# Shaping a nanobody against acylphosphatase

A tryptophan sits on a helical stretch of a gammaproteobacterial acylphosphatase, in a site that mixes nonpolar and charged side chains and extends onto a strand. This site is the target of our binder, a nanobody. Every structure and binding effect here is inferred by computation, not observed.

Target sequence: MESSQYIFVVSGVVQCVGFRYHTSRQAQAMGLSGYAKNLNDGRVEVLAVGESQQIEKLHAWLNIGPSSAIVDNVDMHQVKDSERQDVRVGTFKIL

Starting nanobody: QVQLVESGGGLVQAGGSLRLACIASGRTSRIKQMAWFRQAPGKEREFVAAISWSDGSTYYGESVKGRFTISRDNAKNTVYLQMNRLKPEDTAVYFCAASFATFYSYSDREVYYFWGQGTQVTVSS

Predicted starting complex, target first:
């Protein structure tokens, strides 16, 4: 599978601390498409689409976050082919 | 978030042994994988060994397999590198590294966000 699609759910003090912005900067630098989206329960959902090795690097960074955030946990799920989201290549949105 | 301090380096004759230790402090409950890397003068940082927190699996660089053993002390947040049958080409600064997740790319330094300052190992012939 040349391009993979993963969803991460990040817990902690991760909203209103620049987390989605910095995630978008990291993902773009890694050539990944997707989004970072605030959830109603205070978590952040991150969709990453691209090469598996680059997604693994983003996963490592998400466990750290920017200095203004406190990351307590990152759940990871590979998106199955039947559930893949349409994502414009080269875009990483903040939602 | 995590501080790592290496110890145990020094000067040793070829064929000898050293045991390195890496003590972690800070948010150590988040650590899921630790590794040793080394860097000789003028060379890129090279993977030496890694250990997973979840199942205790160990991984080794080809040049050290059979000679080096990575282990951990679950109670003390400490990882060790036992280095036997040392060779002059093992001379390097040895760095401890840690990650908050387990990765199949355990030899890729970019997945480790916490690093120690390093400890010098010099192997004389």
């Amino acid at each position: 599978m040349e391009s993979s699609q993963y969803i991460f759910v990040v817990s902690g003090v991760v909203q209103c601390v620049g987390f989605r912005y910095h995630t978008s900067r990291q993902a773009q630098a890694m050539g990944l498409s997707g989004y970072a989206k605030n959830l109603n329960d205070g978590r952040v959902e991150v969709l990453a689409v691209g090469e598996s090795q680059q997604i693994e690097k983003l996963h490592a960074w998400l466990n750290i976050g920017p200095s203004s955030a406190i990351v307590d946990n990152v759940d990871m799920h590979q998106v199955k082919d039947s559930e893949r989201q349409d994502v414009r290549v080269g875009t990483f949105k903040i939602l | 978030q995590v501080q790592l301090v290496e110890s145990g380096g020094g000067l040793v004759q070829a064929g000898g042994s050293l045991r390195l230790a890496c003590i972690a402090s800070g948010r150590t409950s988040r650590i899921k994988q630790m590794a040793w890397f080394r860097q000789a003068p003028g060379k890129e940082r090279e993977f030496v060994a890694a250990i997973s927190w979840s199942d205790g699996s160990t991984y080794y660089g080809e040049s050290v397999k059979g000679r080096f053993t990575i282990s951990r002390d679950n109670a003390k947040n400490t990882v060790y590198l036992q280095m036997n049958r040392l060779k002059p080409e093992d001379t390097a600064v040895y760095f401890c590294a840690a990650s908050f997740a387990t990765f199949y790319s355990y030899s890729d330094r970019e997945v480790y966000y916490f690093w120690g300052q390093g400890t010098q190992v010099t192997v004389s012939s």

Numbering is sequential along each chain, with no antibody scheme. Each candidate adds a mutation to the reference, the best nanobody so far.

## 1. Position 100

Problem: What does the larger ring of F100W do in CDR3?

Solution: The modelled interface deteriorates sharply. Phe100 rests against the target's Asn63 and Ile64, whereas the tryptophan candidate cannot be placed reliably. The indole may be too bulky for this spot.

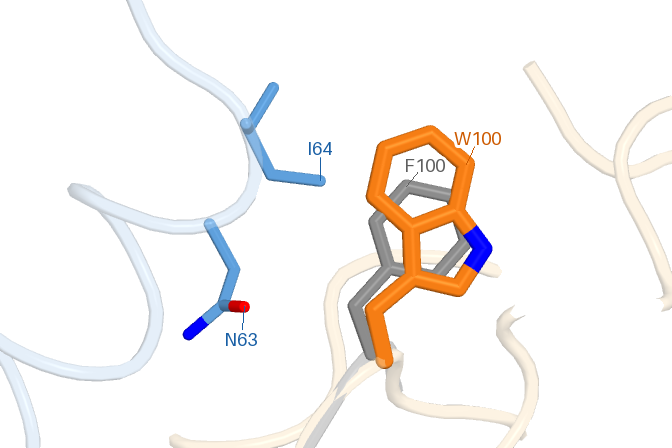
F100W beside target Asn63 and Ile64, with the old side chain gray, the new orange and target residues blue. Here and below, any dashes link polar atoms that lie close in one sampled model; the text follows the consensus of the predictions, so the two can differ.

## 2. Position 30

Problem: How does R30Y fare in CDR1?

Solution: It brings a large deterioration in the modelled interface. Arg30 hydrogen-bonds to the target's Asn63 and Val71 backbone; with tyrosine, no dependable binding arrangement emerges. A rigid phenol probably cannot replace arginine's flexible reach and multiple donors.

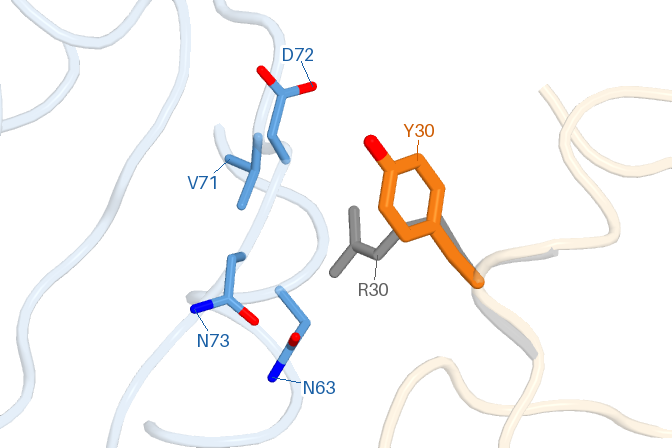
R30Y laid onto the earlier pose, near target Asn63, Val71 and Asp72.

## 3. Position 104

Problem: What follows from Y104H, a smaller ring in CDR3?

Solution: The modelled interface improves, and this candidate becomes the reference. Either residue hydrogen-bonds through its backbone to the target's Glu56, so the contacts leave the gain unexplained.

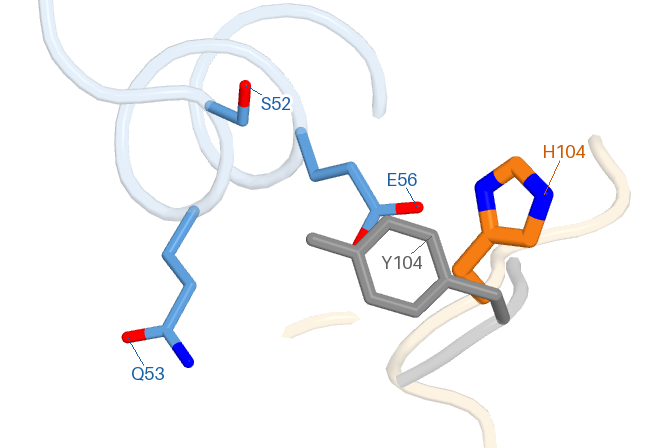
Y104H with target Ser52, Gln53 and Glu56.

## 4. Position 30

Problem: With His104 in place, what does R30Y do?

Solution: Again the modelled interface deteriorates greatly. Arg30 now also lies against the target's Asp72 and hydrogen-bonds to its backbone, while the tyrosine candidate's placement is uncertain. Arginine appears to tie the nanobody to helix and strand together.

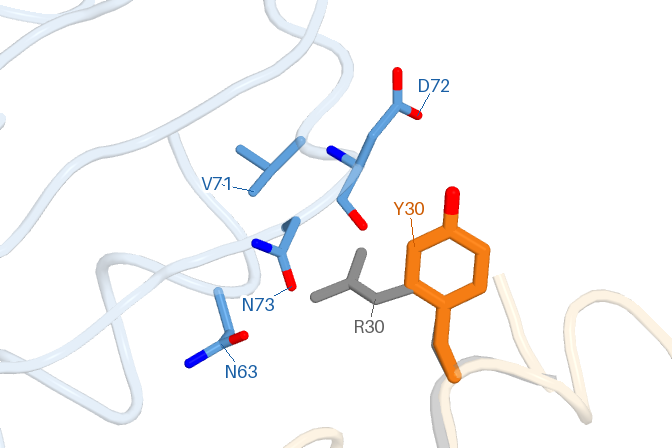
R30Y superposed on the earlier pose, with target Asn63, Val71 and Asp72.

## 5. Position 113

Problem: What happens when Y113F removes a hydroxyl from CDR3?

Solution: The modelled interface deteriorates markedly. Both rings cover the target's Ala60, Trp61 and Ile64, a nonpolar patch suited to an aromatic. The hydroxyl seems to matter, though the contacts do not show why.

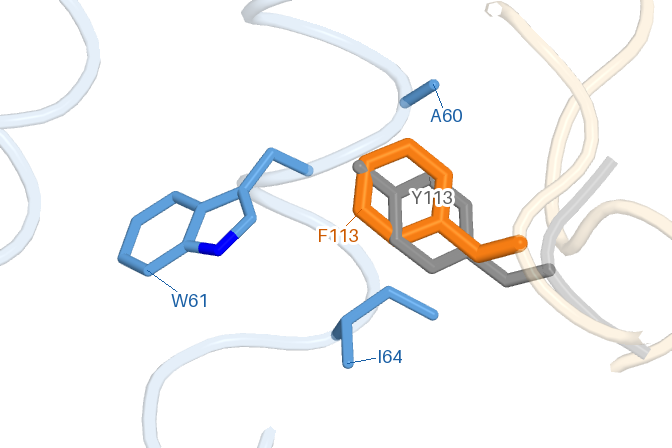
Y113F against target Ala60, Trp61 and Ile64.

## 6. Position 110

Problem: How does E110Y, trading an acid for an aromatic in CDR3, compare?

Solution: The modelled interface deteriorates. Glu110 lies along the target's Lys57 and forms a salt bridge with it; tyrosine only grazes that lysine. Losing the opposite charge is the likely cost.

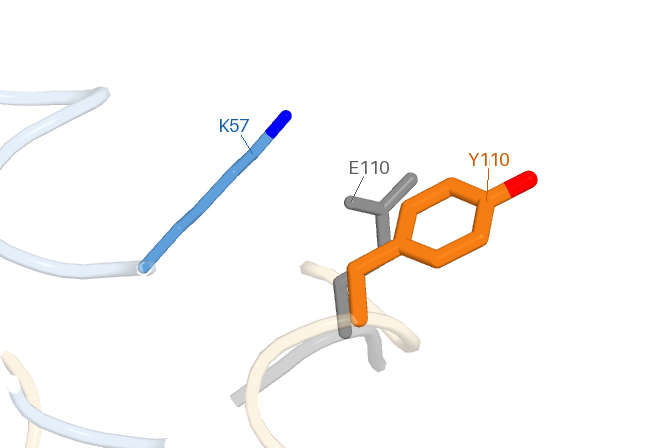
E110Y next to target Lys57.

## 7. Position 111

Problem: What comes of lengthening a CDR3 side chain with V111L?

Solution: An improved modelled interface makes this the new reference. Val111 merely brushes the target's Ala60, but leucine settles against Glu56 and Lys57, whose hydrocarbon stems plausibly offer nonpolar surface. The nanobody's Ala101 also gains contact with target His59.

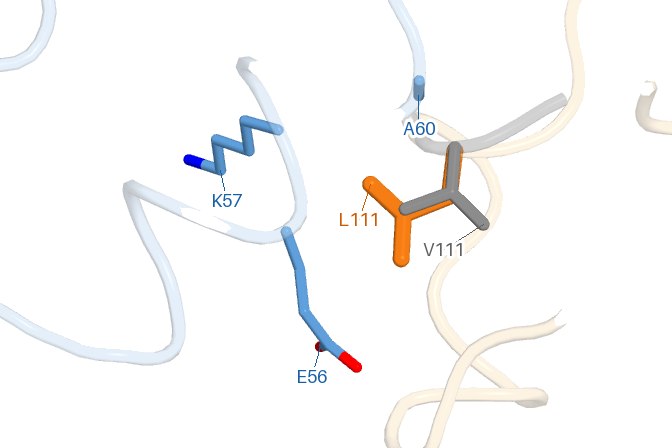
V111L among target Glu56, Lys57 and Ala60.

## 8. Position 113

Problem: How does Y113F fare alongside Leu111?

Solution: The modelled interface deteriorates, though less severely than before. Phenylalanine again keeps tyrosine's contacts with target Ala60, Trp61 and Ile64. Perhaps the hydroxyl helps by keeping the ring's edge compatible with water.

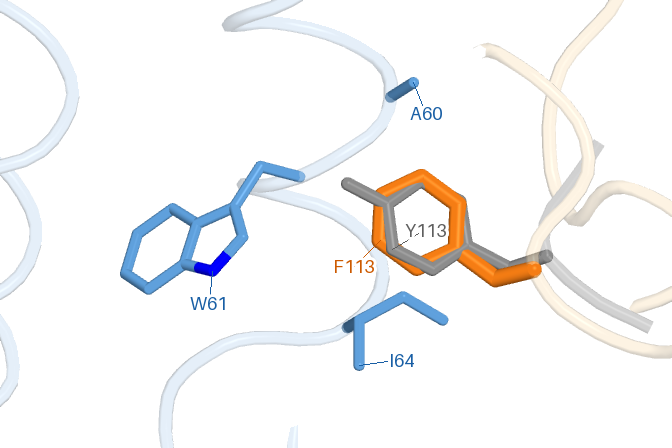
Y113F near target Ala60, Trp61 and Ile64.

## 9. Position 27

Problem: What is the effect of R27H in CDR1?

Solution: This mutation makes the modelled interface deteriorate. Arg27 forms a salt bridge with the target's Asp72 and a hydrogen bond to the Val71 backbone. Histidine, shorter and mostly neutral, holds no lasting contact. A new hydrogen bond from the nanobody's Arg30 to the target's Asn63 backbone apparently cannot compensate.

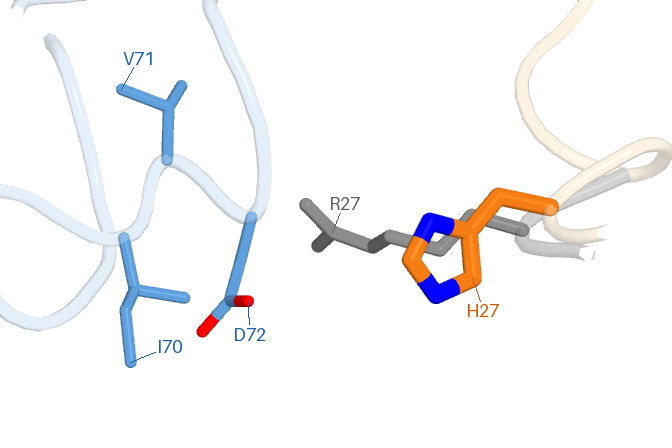
R27H by target Ile70, Val71 and Asp72.

## 10. Position 100

Problem: What does shrinking the side chain with F100S do?

Solution: The modelled interface deteriorates steeply. Phenylalanine's cover over target Asn63 and Ile64 is removed, and the candidate has no trustworthy position on the target. Taken with tryptophan, serine suggests a narrow size preference.

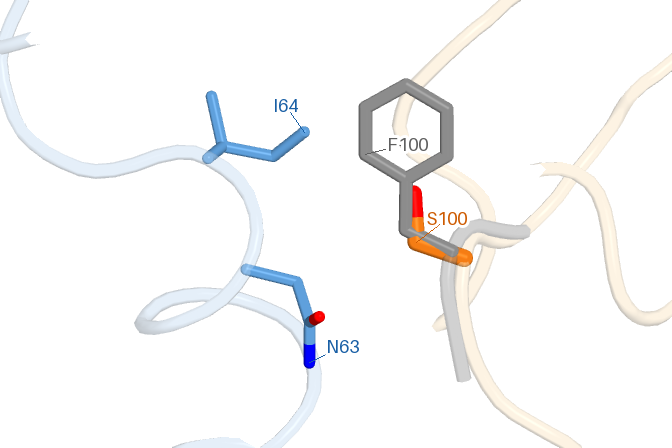
F100S with target Asn63 and Ile64.

## 11. Position 113

Problem: How does Y113N, a small amide, compare with the reference?

Solution: Here the modelled interface deteriorates. Asparagine hydrogen-bonds to the target's Ala60 backbone and still meets Ile64, but loses tyrosine's contact with Trp61. The nanobody's Arg30 gains a bond to the target's Asn63 backbone. These additions seem a poor exchange for a broad ring with a polar tip.

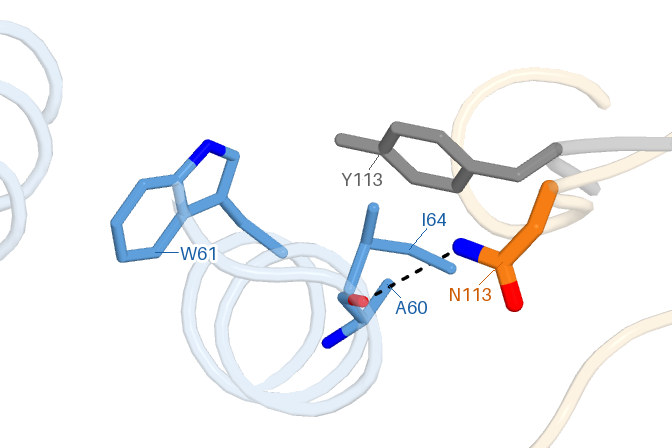
Y113N facing target Ala60, Trp61 and Ile64.

## 12. Position 110

Problem: What results from placing an aliphatic side chain here with E110L?

Solution: The result is a deterioration of the modelled interface. Glutamate's salt bridge to target Lys57 disappears, and leucine finds no steady partner. As with tyrosine, nonpolar bulk appears not to replace charge.

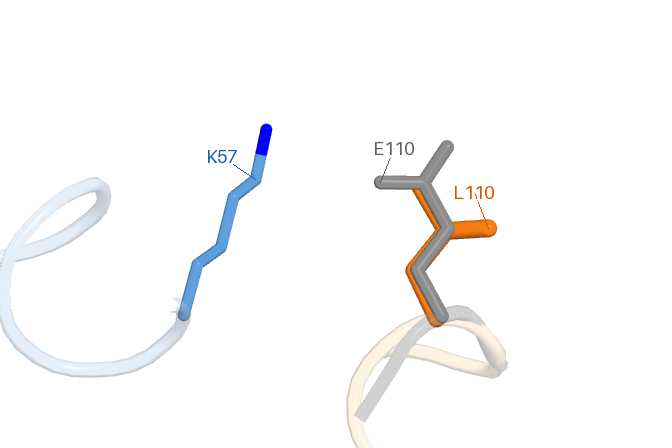
E110L beside target Lys57.

## 13. Position 114

Problem: How does F114W play out at the end of CDR3?

Solution: The modelled interface deteriorates. Tryptophan leans on the target's Ile64 just as phenylalanine does, reaching no new partner. The contacts reveal no cause for the decline.

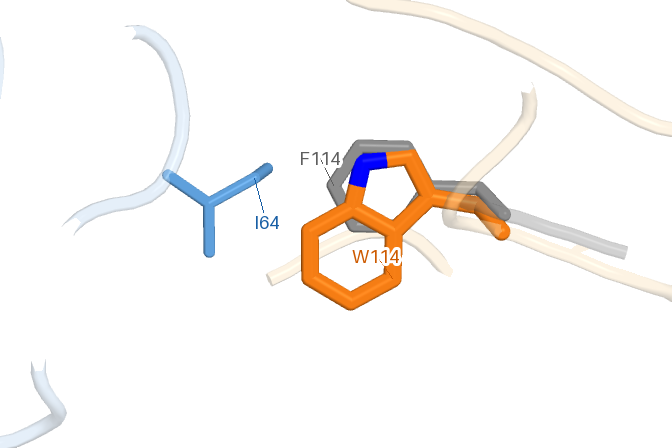
F114W against target Ile64.

## 14. Position 101

Problem: What changes when A101S adds a hydroxyl to CDR3?

Solution: With serine, the modelled interface deteriorates. It keeps alanine's contact with target His59, but the nanobody's Phe103 loses its contact with target Ala60. Even a small polar addition may disturb the loop's fit.

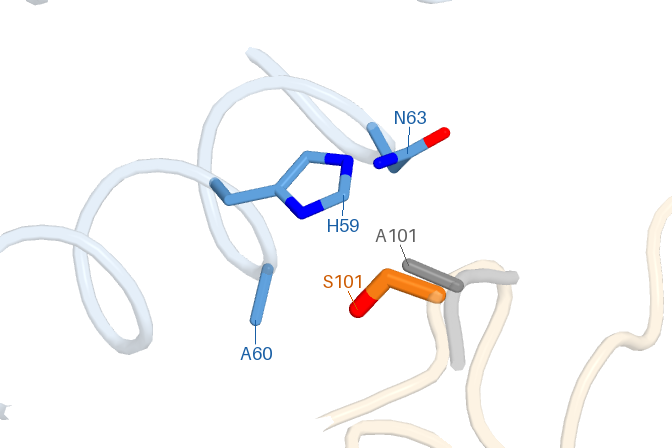
A101S near target His59, Ala60 and Asn63.

## 15. Position 100

Problem: Where does F100L, nonpolar but ringless, leave the design?

Solution: The modelled interface deteriorates, though less than with tryptophan or serine. Leucine retains phenylalanine's contacts with target Asn63 and Ile64. A medium-sized hydrophobe seems to preserve the arrangement, with a flat ring fitting best.

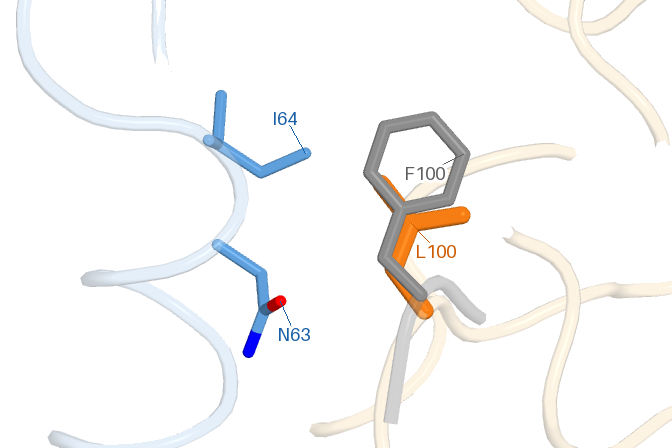
F100L alongside target Asn63 and Ile64.

## 16. Position 103

Problem: What does F103N, replacing a CDR3 ring with an amide, do?

Solution: The modelled interface improves, and the mutation joins the reference. Phe103 presses against the target's Glu56, His59 and Ala60, whereas asparagine only skims Glu56 and Ala60. The nanobody's Ala101 also loses its close fit with target His59. The contacts do not explain this gain, although a polar group may suit Glu56's surroundings.

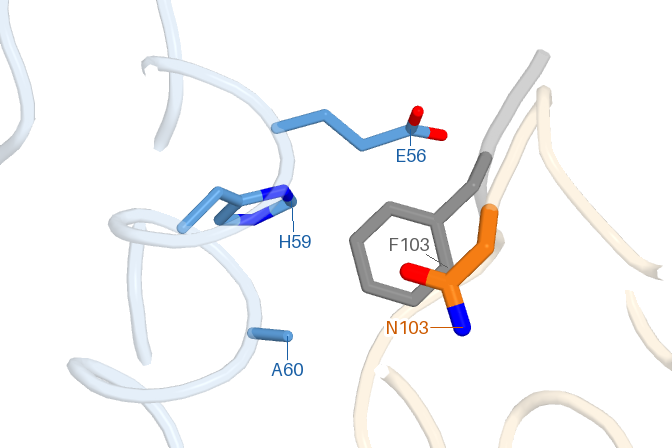
F103N with target Glu56, His59 and Ala60.

## 17. Position 101

Problem: How does the long, charged side chain of A101R fare?

Solution: The modelled interface deteriorates heavily. Ala101 sits in light contact with target His59, Ala60 and Asn63, while the arginine candidate yields no reliable complex. Together with serine, this suggests little room for anything larger or more polar than alanine.

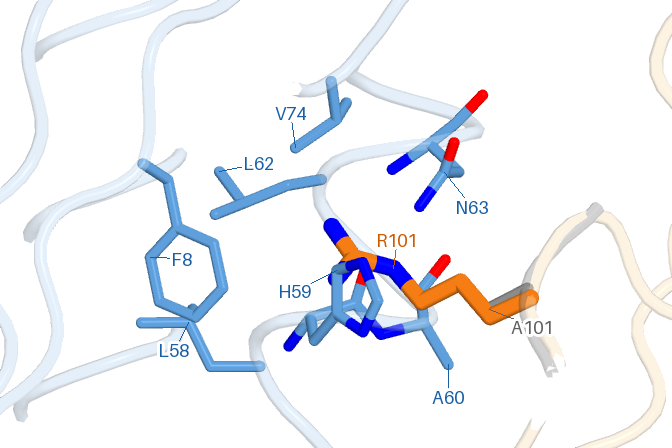
A101R laid onto the earlier pose, near target His59, Ala60 and Asn63.

## What the target wants

The best design is F103N/Y104H/V111L, whose modelled interface is confidently predicted and greatly improved over the start.

Final nanobody: QVQLVESGGGLVQAGGSLRLACIASGRTSRIKQMAWFRQAPGKEREFVAAISWSDGSTYYGESVKGRFTISRDNAKNTVYLQMNRLKPEDTAVYFCAASFATNHSYSDRELYYFWGQGTQVTVSS

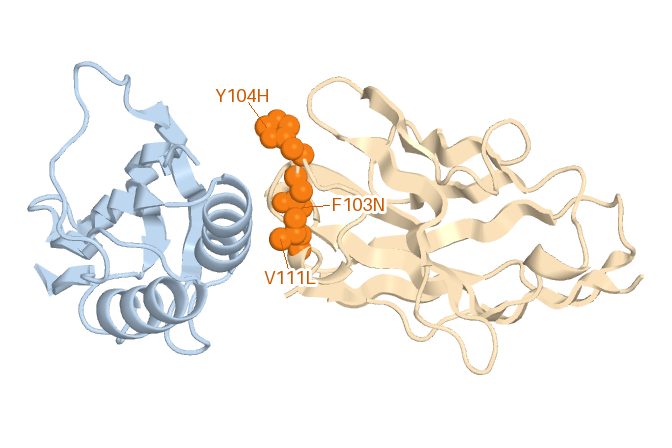
The final complex, with the target pale blue, the nanobody pale orange and mutated side chains as orange spheres.

The predictions favor a nonpolar core flanked by polar anchors. The nanobody's Phe100, Tyr113 and Phe114 surround target Ile64, with Tyr113 also covering Ala60 and Trp61. On one flank, the nanobody's Arg27 and Arg30 engage target Asn63, Asp72 and the strand backbone. On the other, its Glu110 pairs with target Lys57, Leu111 lies against Glu56 and Lys57, and His104 and Ser105 hydrogen-bond to Glu56.

They also favor keeping nanobody position 101 as small as alanine, and asparagine over phenylalanine at 103. They weigh against enlarging the rings at 100 or 114, shrinking 100, dropping Tyr113's hydroxyl or ring, and giving up the charges at 27, 30 or 110.